# An antibody Fv against a Pseudomonas cysteine hydrolase

A phenylalanine on a helix marks this site on a Pseudomonas cysteine hydrolase, with aromatic neighbours beside it and an acidic loop nearby.

Target: MTSYALTGAVIDDEGVTTIINEFTTSAARAAEWIRFYTGNSFTGTLILITTDIDGIKGKRRIVLDH

Starting Fv: VH: QVQLVQSGAEVKKPGSSVKVSCKASGGNFNFYAYGWVRQAPGQGLEWMGVIEPFRRITDYPQRFQGRVTITADESTATAYMELRSLRSDDTAVYYCARGRPLNSYEYNKEYWGQGTLVTVSS VL: DIQMTQSPSSLSASVGDRVTITCRASDMINDNLNWYQHKPGEAPKLLIYSASSLNTGVPSRFSGSGSGTDFTLTINNLQPEDFATYYCQQIYSTPLSFGGGTKVEIK

Structure prediction before any mutation:
């Protein structure tokens, strides 16, 4: 079973910092997260960690700049 | 300059349903929380439920169990509240409100719609 | 579910008075409490968030205090425009319940 964790901090369109800490076992859901944050008005940095039974399989750094 | 614009007043018969819309201006629609509050004549404010579209969270008071559904449509930046099996004591002004995400540590910056009168009469 | 008990249910006061409205939560909510002003024909207006923080554009004669379960809204130097009904709301856990309201009548 593969799991996805999204962590980091974003500054939203109201200028407020929000700490992000989300988890799913759905690849489609994880893709929705990435589309949402990259397709909207945020700044900050997120890390997507992909893990399966054998351990961490990936870390993807996502830089948001509006 | 976030604005919430609600659909117009409705007159309904008992047993029917009503669906009130709340169109939000501004970006990041799915990120925020959208709550619904009503006030019946001579009564206080009553919280009806909330949706946070991005986190796929909805919640409702038990008193509305099975009768209320709150939804959101990102493509139109619109939240909806549907109340089914209407009774005369559901006559009220219904407000939508946008607030910070429910897991936020900051609770300022709240926006309200203008209200929608729903009258339920035979 | 967290119940919010607000008192008094109504009060009458004169311009210039200091009025105090209280709200008690049935369980610990720390500082997760909002105060609203509601006038007929208008949407509710957020006055105080996080129990004691004054919202933008709200006159400094409004103040909030308390934490845990017992909270107070104070209006100093009451003005004619302060005639309204005031509500507390807990935002600690859903359902995000309101108090029963306090109607302030100015005489």
């Amino acid at each position: 079973m593969t799991s996805y964790a999204l962590t980091g901090a974003v500054i939203d369109d109201e200028g407020v910092t929000t700490i992000i800490n989300e988890f799913t076992t759905s690849a489609a859901r994880a893709a929705e997260w990435i589309r949402f944050y990259t397709g909207n008005s945020f700044t900050g940095t997120l890390i997507l960690i992909t893990t399966d039974i054998d351990g961490i399989k990936g870390k993807r750094r996502i830089v948001l700049d509006h | 300059q976030v604005q919430l614009v609600q659909s117009g007043a409705e007159v309904k018969k008992p047993g029917s349903s009503v669906k009130v819309s709340c169109k939000a201006s501004g970006g990041n629609f799915n990120f925020y929380a959208y709550g619904w509050v009503r006030q019946a004549p001579g009564q206080g404010l009553e919280w009806m439920g909330v949706i946070e579209p991005f986190r796929r969270i909805t919640d409702y008071p038990q008193r509305f169990q099975g009768r209320v559904t709150i939804t959101a449509d990102e493509s139109t930046a619109t939240a909806y509240m549907e109340l089914r099996s209407l009774r005369s004591d559901d006559t009220a002004v219904y407000y939508c409100a946008r607030g910070r995400p429910l897991n936020s540590y900051e609770y300022n910056k709240e926006y309200w719609g203008q209200g929608t009168l729903v009258t339920v009469s035979s | 579910d967290i119940q919010m008990t607000q008192s008094p249910s109504s009060l009458s006061a004169s311009v210039g008075d200091r009025v105090t409205i209280t709200c008690r939560a049935s369980d610990m909510i720390n500082d997760n409490l909002n105060w609203y002003q509601h006038k007929p024909g208008e949407a509710p207006k957020l006055l105080i968030y996080s129990a004691s923080s004054l919202n933008t554009g709200v006159p400094s004669r409004f103040s909030g205090s308390g934490s845990g379960t017992d909270f107070t809204l104070t209006i100093n130097n009451l003005q004619p425009e302060d005639f309204a009904t005031y509500y507390c709301q807990q935002i600690y856990s859903t359902p995000l319940s309101f108090g029963g309201g306090t109607k302030v009548e100015i005489k």

The structures are models, so read every effect on binding as computed rather than measured. Binder residues are labelled heavy or light, and unlabelled residues are the target's. Numbering is sequential along each chain.

## Heavy p.Tyr32Arg, p.Arg55Met, p.Arg100Trp

Heavy Tyr32 hydrogen-bonds to Asp13, heavy Arg55 pairs with Glu22, and heavy Arg100 with Asp12 and Glu14. What do arginine, methionine and tryptophan do in their places?

Prediction: The mutant comes out far behind the start, with no reliable pose. Removing salt bridges to an acidic surface is a plausible cause.

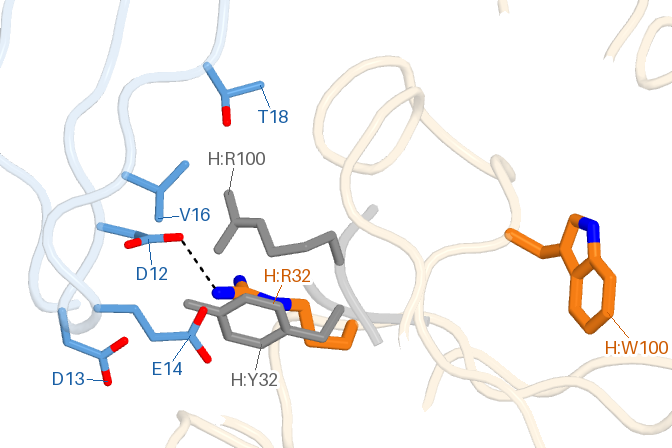
Heavy p.Tyr32Arg and p.Arg100Trp near Asp12, Asp13 and Glu14, with old side chains gray, new ones orange and target residues blue. Only one of the repeated predictions is pictured each time, with dashes for its possible hydrogen bonds; the text counts only contacts that most of the models share.

## Heavy p.Asn28Ile, p.Phe54Tyr; light p.Ile91Thr

Heavy Asn28 in CDR-H1 hydrogen-bonds to Asp13 and the Ser41 backbone. Heavy Phe54 in CDR-H2 rests against Trp33, Phe36 and Tyr37, while light Ile91 makes no lasting contact. How do isoleucine, tyrosine and threonine compare?

Prediction: They are expected to enhance affinity, giving a new running best. Heavy Ile28 trades hydrogen bonds for added packing against Phe36 and Asn40, while contacts at the other replaced positions stay the same. A nonpolar side chain may suit this aromatic patch, though its effect is not isolated.

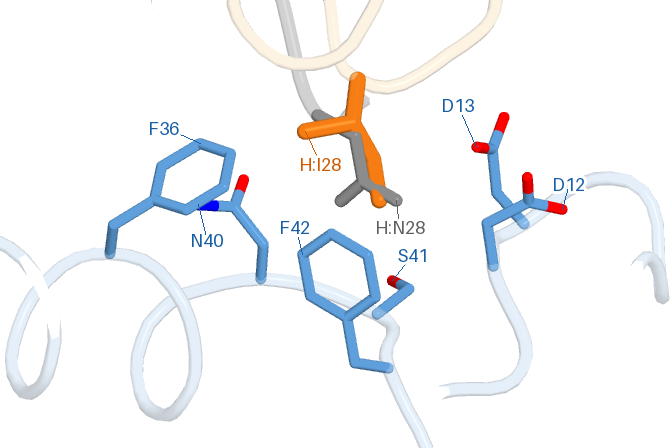
Heavy p.Asn28Ile beside Asp13, Phe36, Asn40 and Phe42.

## Heavy p.Tyr54Phe; light p.Asn30Ser, p.Thr94Ser

Heavy Tyr54 lies against the helix aromatics, whereas light Asn30 and light Thr94 lack steady contacts. What if phenylalanine returns and both light residues become serine?

Prediction: Superior by the score, this becomes the running best. Heavy Phe54 keeps the same partners, and heavy Lys109 regains a contact with Glu14 lost in the previous step. The hydroxyl looks dispensable, but the contacts do not clearly explain the gain.

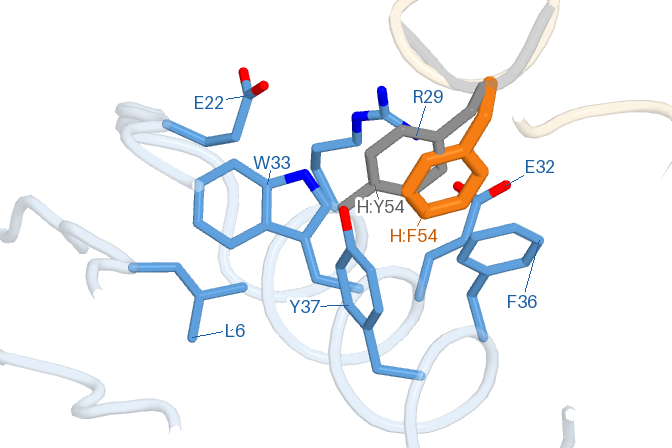
Heavy p.Tyr54Phe against Trp33, Phe36 and Tyr37.

## Heavy p.Phe31Met, p.Arg100Gly, p.Pro101Val

Heavy Phe31 nestles among Val10, Asp12, Thr18, Phe36 and Phe42. In CDR-H3, heavy Arg100 pairs with Asp12 and Glu14, and heavy Pro101 grazes Thr18. How do methionine, glycine and valine fare?

Prediction: They are predicted to impair binding greatly. Heavy Met31 retains only Thr18, Phe36 and Phe42, and the other new residues make no lasting contact. Thinner packing and lost charge pairing may both contribute.

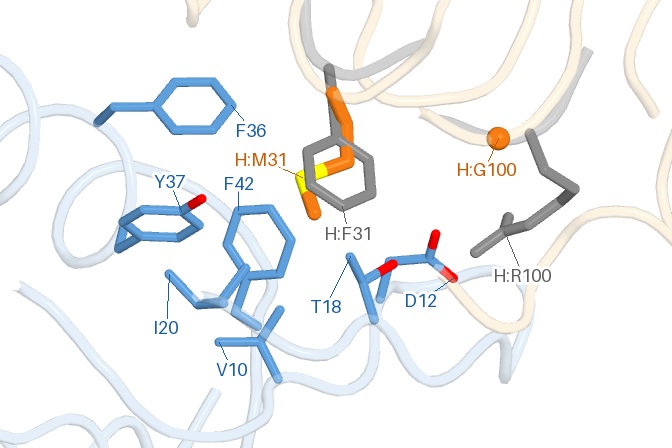
Heavy p.Phe31Met and p.Arg100Gly near Asp12, Thr18 and Phe36.

## Heavy p.Tyr34Arg

Heavy Tyr34 in CDR-H1 has no stable target contact. What does arginine do here?

Prediction: It is expected to reduce affinity and is not kept. Heavy Arg34 also finds no partner, while heavy Asn103 loses its bond to the Ile19 backbone, and heavy Lys109 and heavy Tyr111 release Glu14. This suggests an indirect shift in CDR-H3.

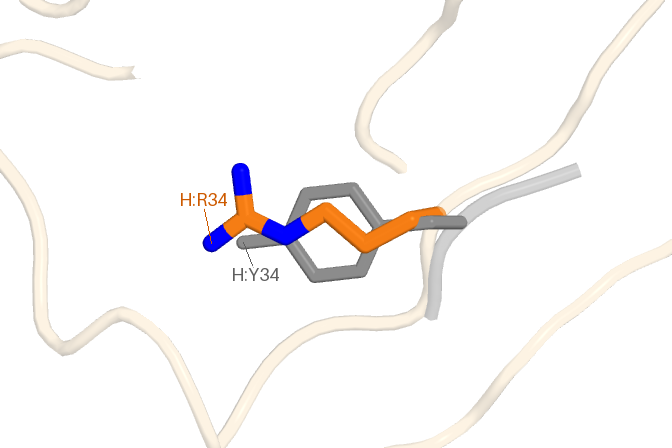
Heavy p.Tyr34Arg, with no target residue close enough to draw.

## Heavy p.Ile28Leu, p.Pro101Glu, p.Tyr111Ser

Heavy Ile28 contacts Asp13, Phe36, Asn40 and Phe42, heavy Pro101 brushes Thr18, and heavy Tyr111 hydrogen-bonds to Glu14. What follows from leucine, glutamate and serine?

Prediction: The mutant is far inferior by the score and cannot be placed confidently. Adding negative charge near an acidic surface while removing a hydrogen-bond partner could explain this.

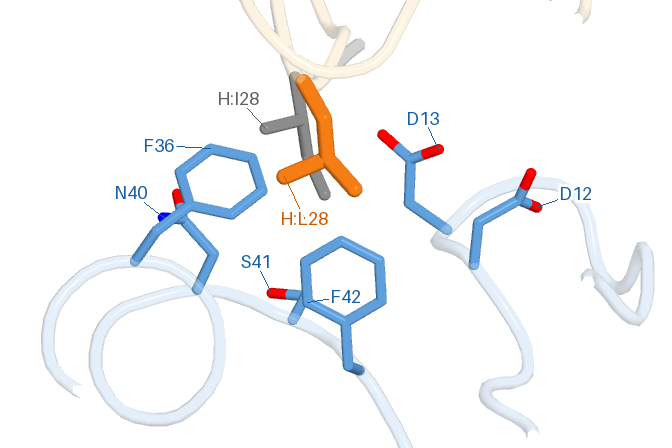
Heavy p.Ile28Leu near Asp13, Phe36 and Phe42.

## Heavy p.Phe31Leu, p.Phe54Trp, p.Tyr111Leu

Heavy Phe31 and heavy Phe54 both touch Phe36, and heavy Tyr111 bonds to Glu14. What if they become leucine, tryptophan and leucine?

Prediction: The set is predicted to be strongly deleterious, leaving the pose uncertain. Heavy Leu31 may underfill its pocket, and heavy Trp54 may crowd the helix.

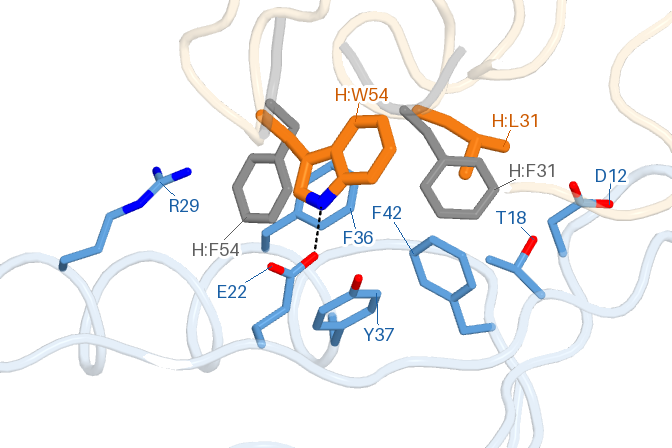
Heavy p.Phe54Trp and p.Phe31Leu around Phe36, Tyr37 and Phe42.

## Heavy p.Arg55Tyr, p.Arg56Gly, p.Lys109Ala

Heavy Arg55 pairs with Glu22, heavy Arg56 pairs with Glu32, and heavy Lys109 contacts Glu14 and Val16. How do tyrosine, glycine and alanine compare?

Prediction: They come out far behind, with no dependable pose. Each removes a positive charge, probably weakening attraction to the target's carboxylates.

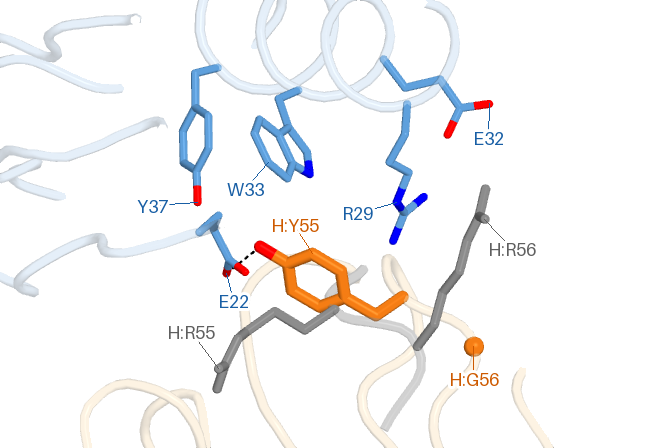
Heavy p.Arg55Tyr and p.Arg56Gly near Glu22, Arg29 and Glu32.

## Heavy p.Ile28Pro, p.Arg55Pro, p.Ser104Asn

Heavy Ile28 leans on Phe36 and Phe42, heavy Arg55 pairs with Glu22, and heavy Ser104 skims Thr17 and Thr18. What do two prolines and an asparagine bring?

Prediction: They are expected to reduce affinity sharply, and no convincing pose emerges. Proline cannot form the salt bridge and may distort both loops.

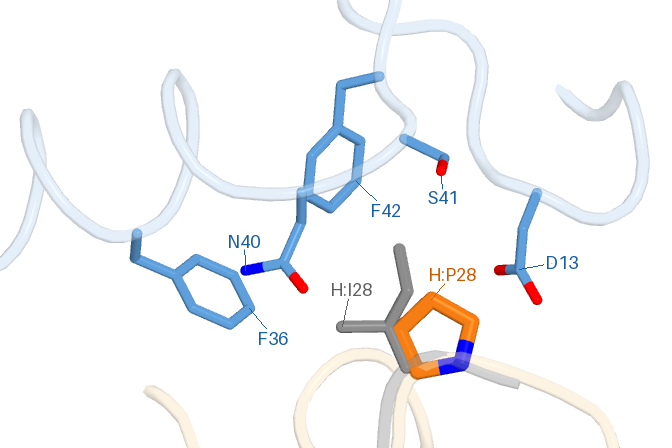
Heavy p.Ile28Pro, laid onto the earlier pose, near Phe36 and Phe42.

## Heavy p.Phe54Tyr, p.Glu106Asn

Heavy Phe54 meets the helix aromatics, and heavy Glu106 touches Val16. What happens with tyrosine and asparagine?

Prediction: The pair comes out behind the running best. Both positions keep their partners, so the contacts leave the decline unexplained.

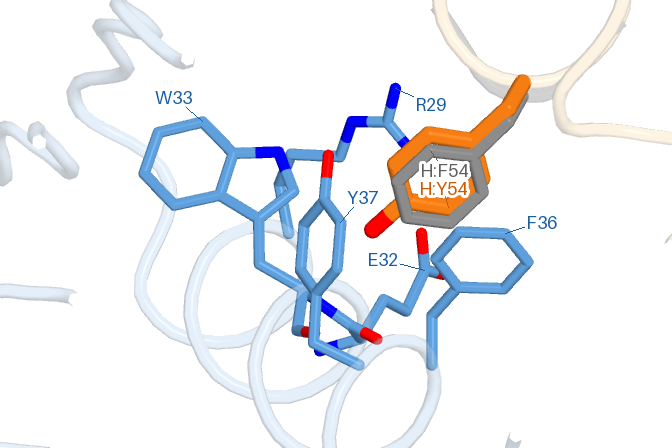
Heavy p.Phe54Tyr beside Trp33, Phe36 and Tyr37.

## Heavy p.Ile28Leu, p.Phe54Tyr, p.Arg56Gly

Heavy Ile28 and heavy Phe54 share Phe36, while heavy Arg56 pairs with Glu32 close to the like-charged Arg29. How do leucine, tyrosine and glycine fare?

Prediction: They are predicted to impair binding severely. Heavy Tyr54 adds a hydrogen bond to Tyr37, but heavy Leu28 loses Phe36 and heavy Gly56 loses Glu32. These losses seem to outweigh both the new bond and any relief from repulsion.

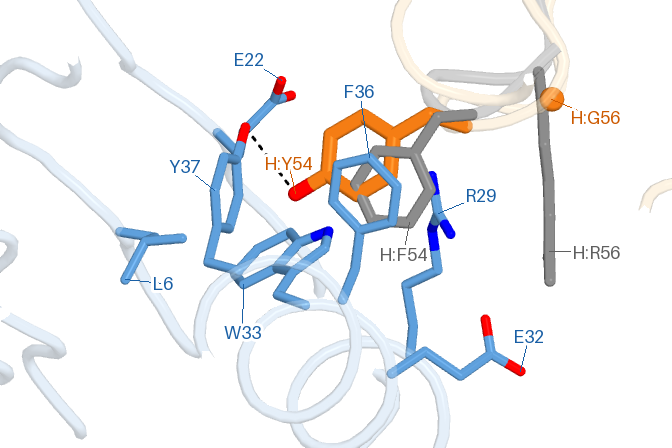
Heavy p.Phe54Tyr and p.Arg56Gly near Arg29, Glu32 and Tyr37.

## Heavy p.Ile28Arg, p.Asn30Ser, p.Arg98Lys

Heavy Ile28 and heavy Asn30 touch Phe36, and heavy Arg98 forms a salt bridge with Glu14. What if they become arginine, serine and lysine?

Prediction: By the score, this mutant is far inferior. Heavy Arg28 gains a salt bridge to Asp13 and bonds to the Asn40 and Ser41 backbones, yet leaves Phe36, which heavy Ser30 only grazes. Heavy Lys98 loses Glu14, perhaps because lysine has less reach. The new polar contacts apparently cannot compensate.

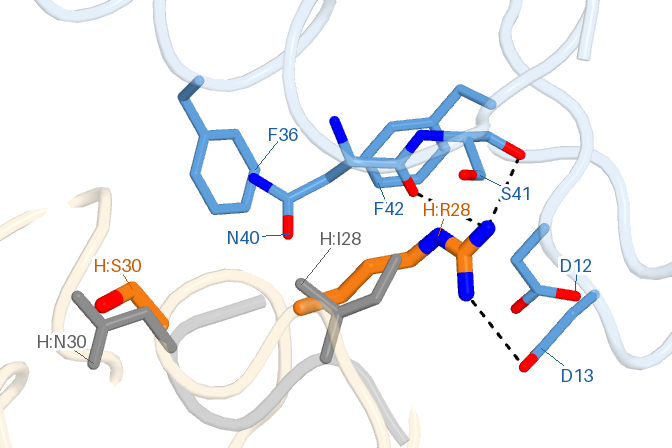
Heavy p.Ile28Arg and p.Asn30Ser near Asp13, Phe36 and Asn40.

## Heavy p.Tyr34Arg, p.Pro101Asn

Heavy Tyr34 lacks a steady target partner, and heavy Pro101 just reaches Thr18. What do arginine and asparagine do together?

Prediction: The pair is predicted to be beneficial and becomes the running best. Heavy Asn101 settles against Thr18, heavy Phe31 gains Tyr37 and heavy Phe54 gains Glu22, although heavy Arg100 loses its salt bridges. Since heavy p.Tyr34Arg alone falls behind, the asparagine likely makes the difference, possibly by relaxing CDR-H3 or cooperating with the arginine.

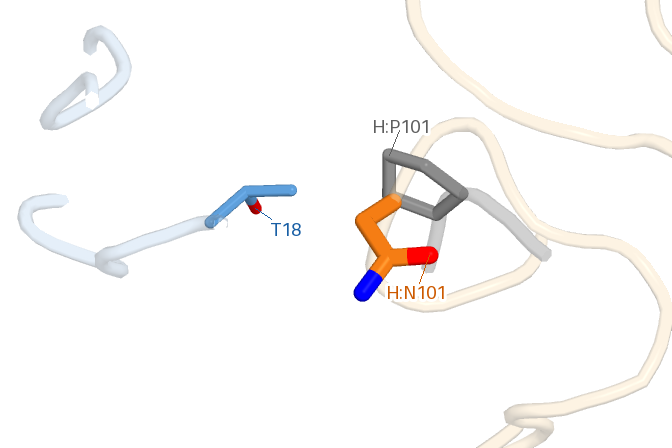
Heavy p.Pro101Asn beside Thr18.

## Heavy p.Phe31Ile, p.Arg55Ile

Heavy Phe31 sits among Val10, Thr18, Phe36, Tyr37 and Phe42, and heavy Arg55 pairs with Glu22. What does isoleucine do at both?

Prediction: It is expected to reduce affinity greatly, with no trustworthy pose. A short, branched side chain probably replaces neither the ring's breadth nor the arginine's charge pairing.

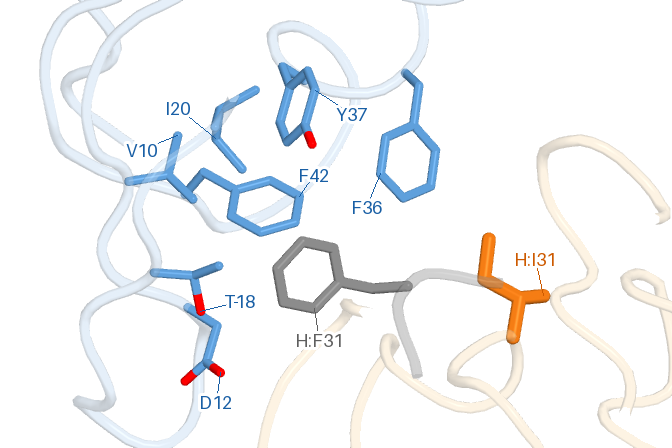
Heavy p.Phe31Ile, laid onto the earlier pose, near Val10, Phe36 and Phe42.

## Heavy p.Gly27Lys, p.Phe54Gly, p.Arg98Asp

Heavy Gly27 brushes Asp13 and Glu14, heavy Phe54 covers the helix aromatics, and heavy Arg98 pairs with Glu14. How do lysine, glycine and aspartate compare?

Prediction: The mutant lands far behind, its placement unresolved. Glycine offers no side chain to pack, and aspartate may repel Glu14.

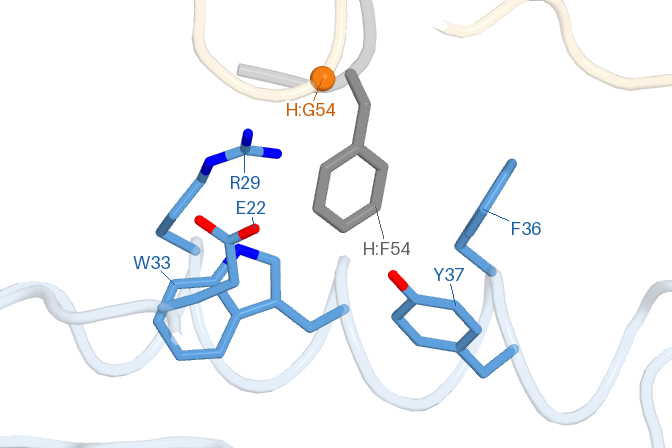
Heavy p.Phe54Gly, laid onto the earlier pose, near Trp33, Phe36 and Tyr37.

## Heavy p.Phe54Leu

Heavy Phe54 touches Glu22, Trp33, Phe36 and Tyr37, and its backbone bonds to Arg29. What does leucine alone change?

Prediction: This replacement is predicted to improve binding and is kept. Heavy Leu54 gives up Glu22 and Trp33 but retains the rest, and the heavy Arg55 backbone gains a bond to Arg29. The smaller nonpolar side chain may let CDR-H2 sit more snugly.

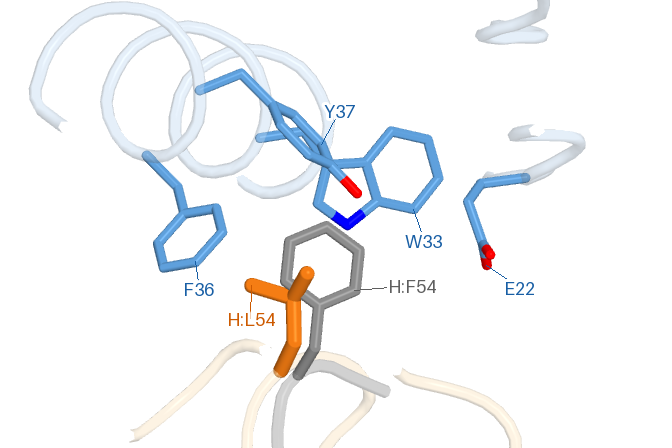
Heavy p.Phe54Leu near Glu22, Trp33, Phe36 and Tyr37.

## What does this target want?

That last mutant is the overall best, far ahead of the start in the prediction and confidently modelled. It carries heavy p.Asn28Ile, p.Tyr34Arg, p.Phe54Leu and p.Pro101Asn, with light p.Asn30Ser, p.Ile91Thr and p.Thr94Ser.

Final Fv: VH: QVQLVQSGAEVKKPGSSVKVSCKASGGIFNFYARGWVRQAPGQGLEWMGVIEPLRRITDYPQRFQGRVTITADESTATAYMELRSLRSDDTAVYYCARGRNLNSYEYNKEYWGQGTLVTVSS VL: DIQMTQSPSSLSASVGDRVTITCRASDMISDNLNWYQHKPGEAPKLLIYSASSLNTGVPSRFSGSGSGTDFTLTINNLQPEDFATYYCQQTYSSPLSFGGGTKVEIK

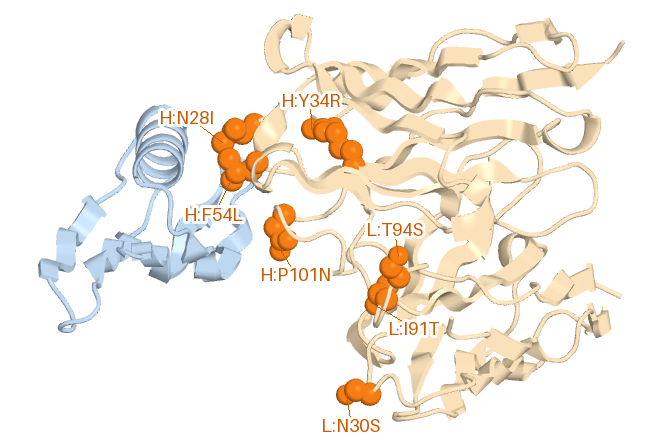
The final complex, with the target pale blue, the binder pale orange and side chains that differ from the start as orange spheres.

The predictions favor a heavy-chain interface that surrounds Phe36 with nonpolar side chains: branched heavy Ile28, aromatic heavy Phe31 and medium-sized heavy Leu54. Around these, they favor arginines at heavy 55, 56 and 98, facing Glu22, Glu32 and Glu14. Heavy Tyr32 supplies hydrogen bonds to Asp12 and Asp13, and heavy Asn101 rests on Thr18. Heavy Arg100 lies against Val16, and its original salt bridges appear dispensable.

The predictions disfavor stripping those arginines, shrinking heavy Phe31, adding acids near the acidic loop, or putting glycine or proline at the main contact positions. These cautions come from combined replacements, so each one's share remains uncertain.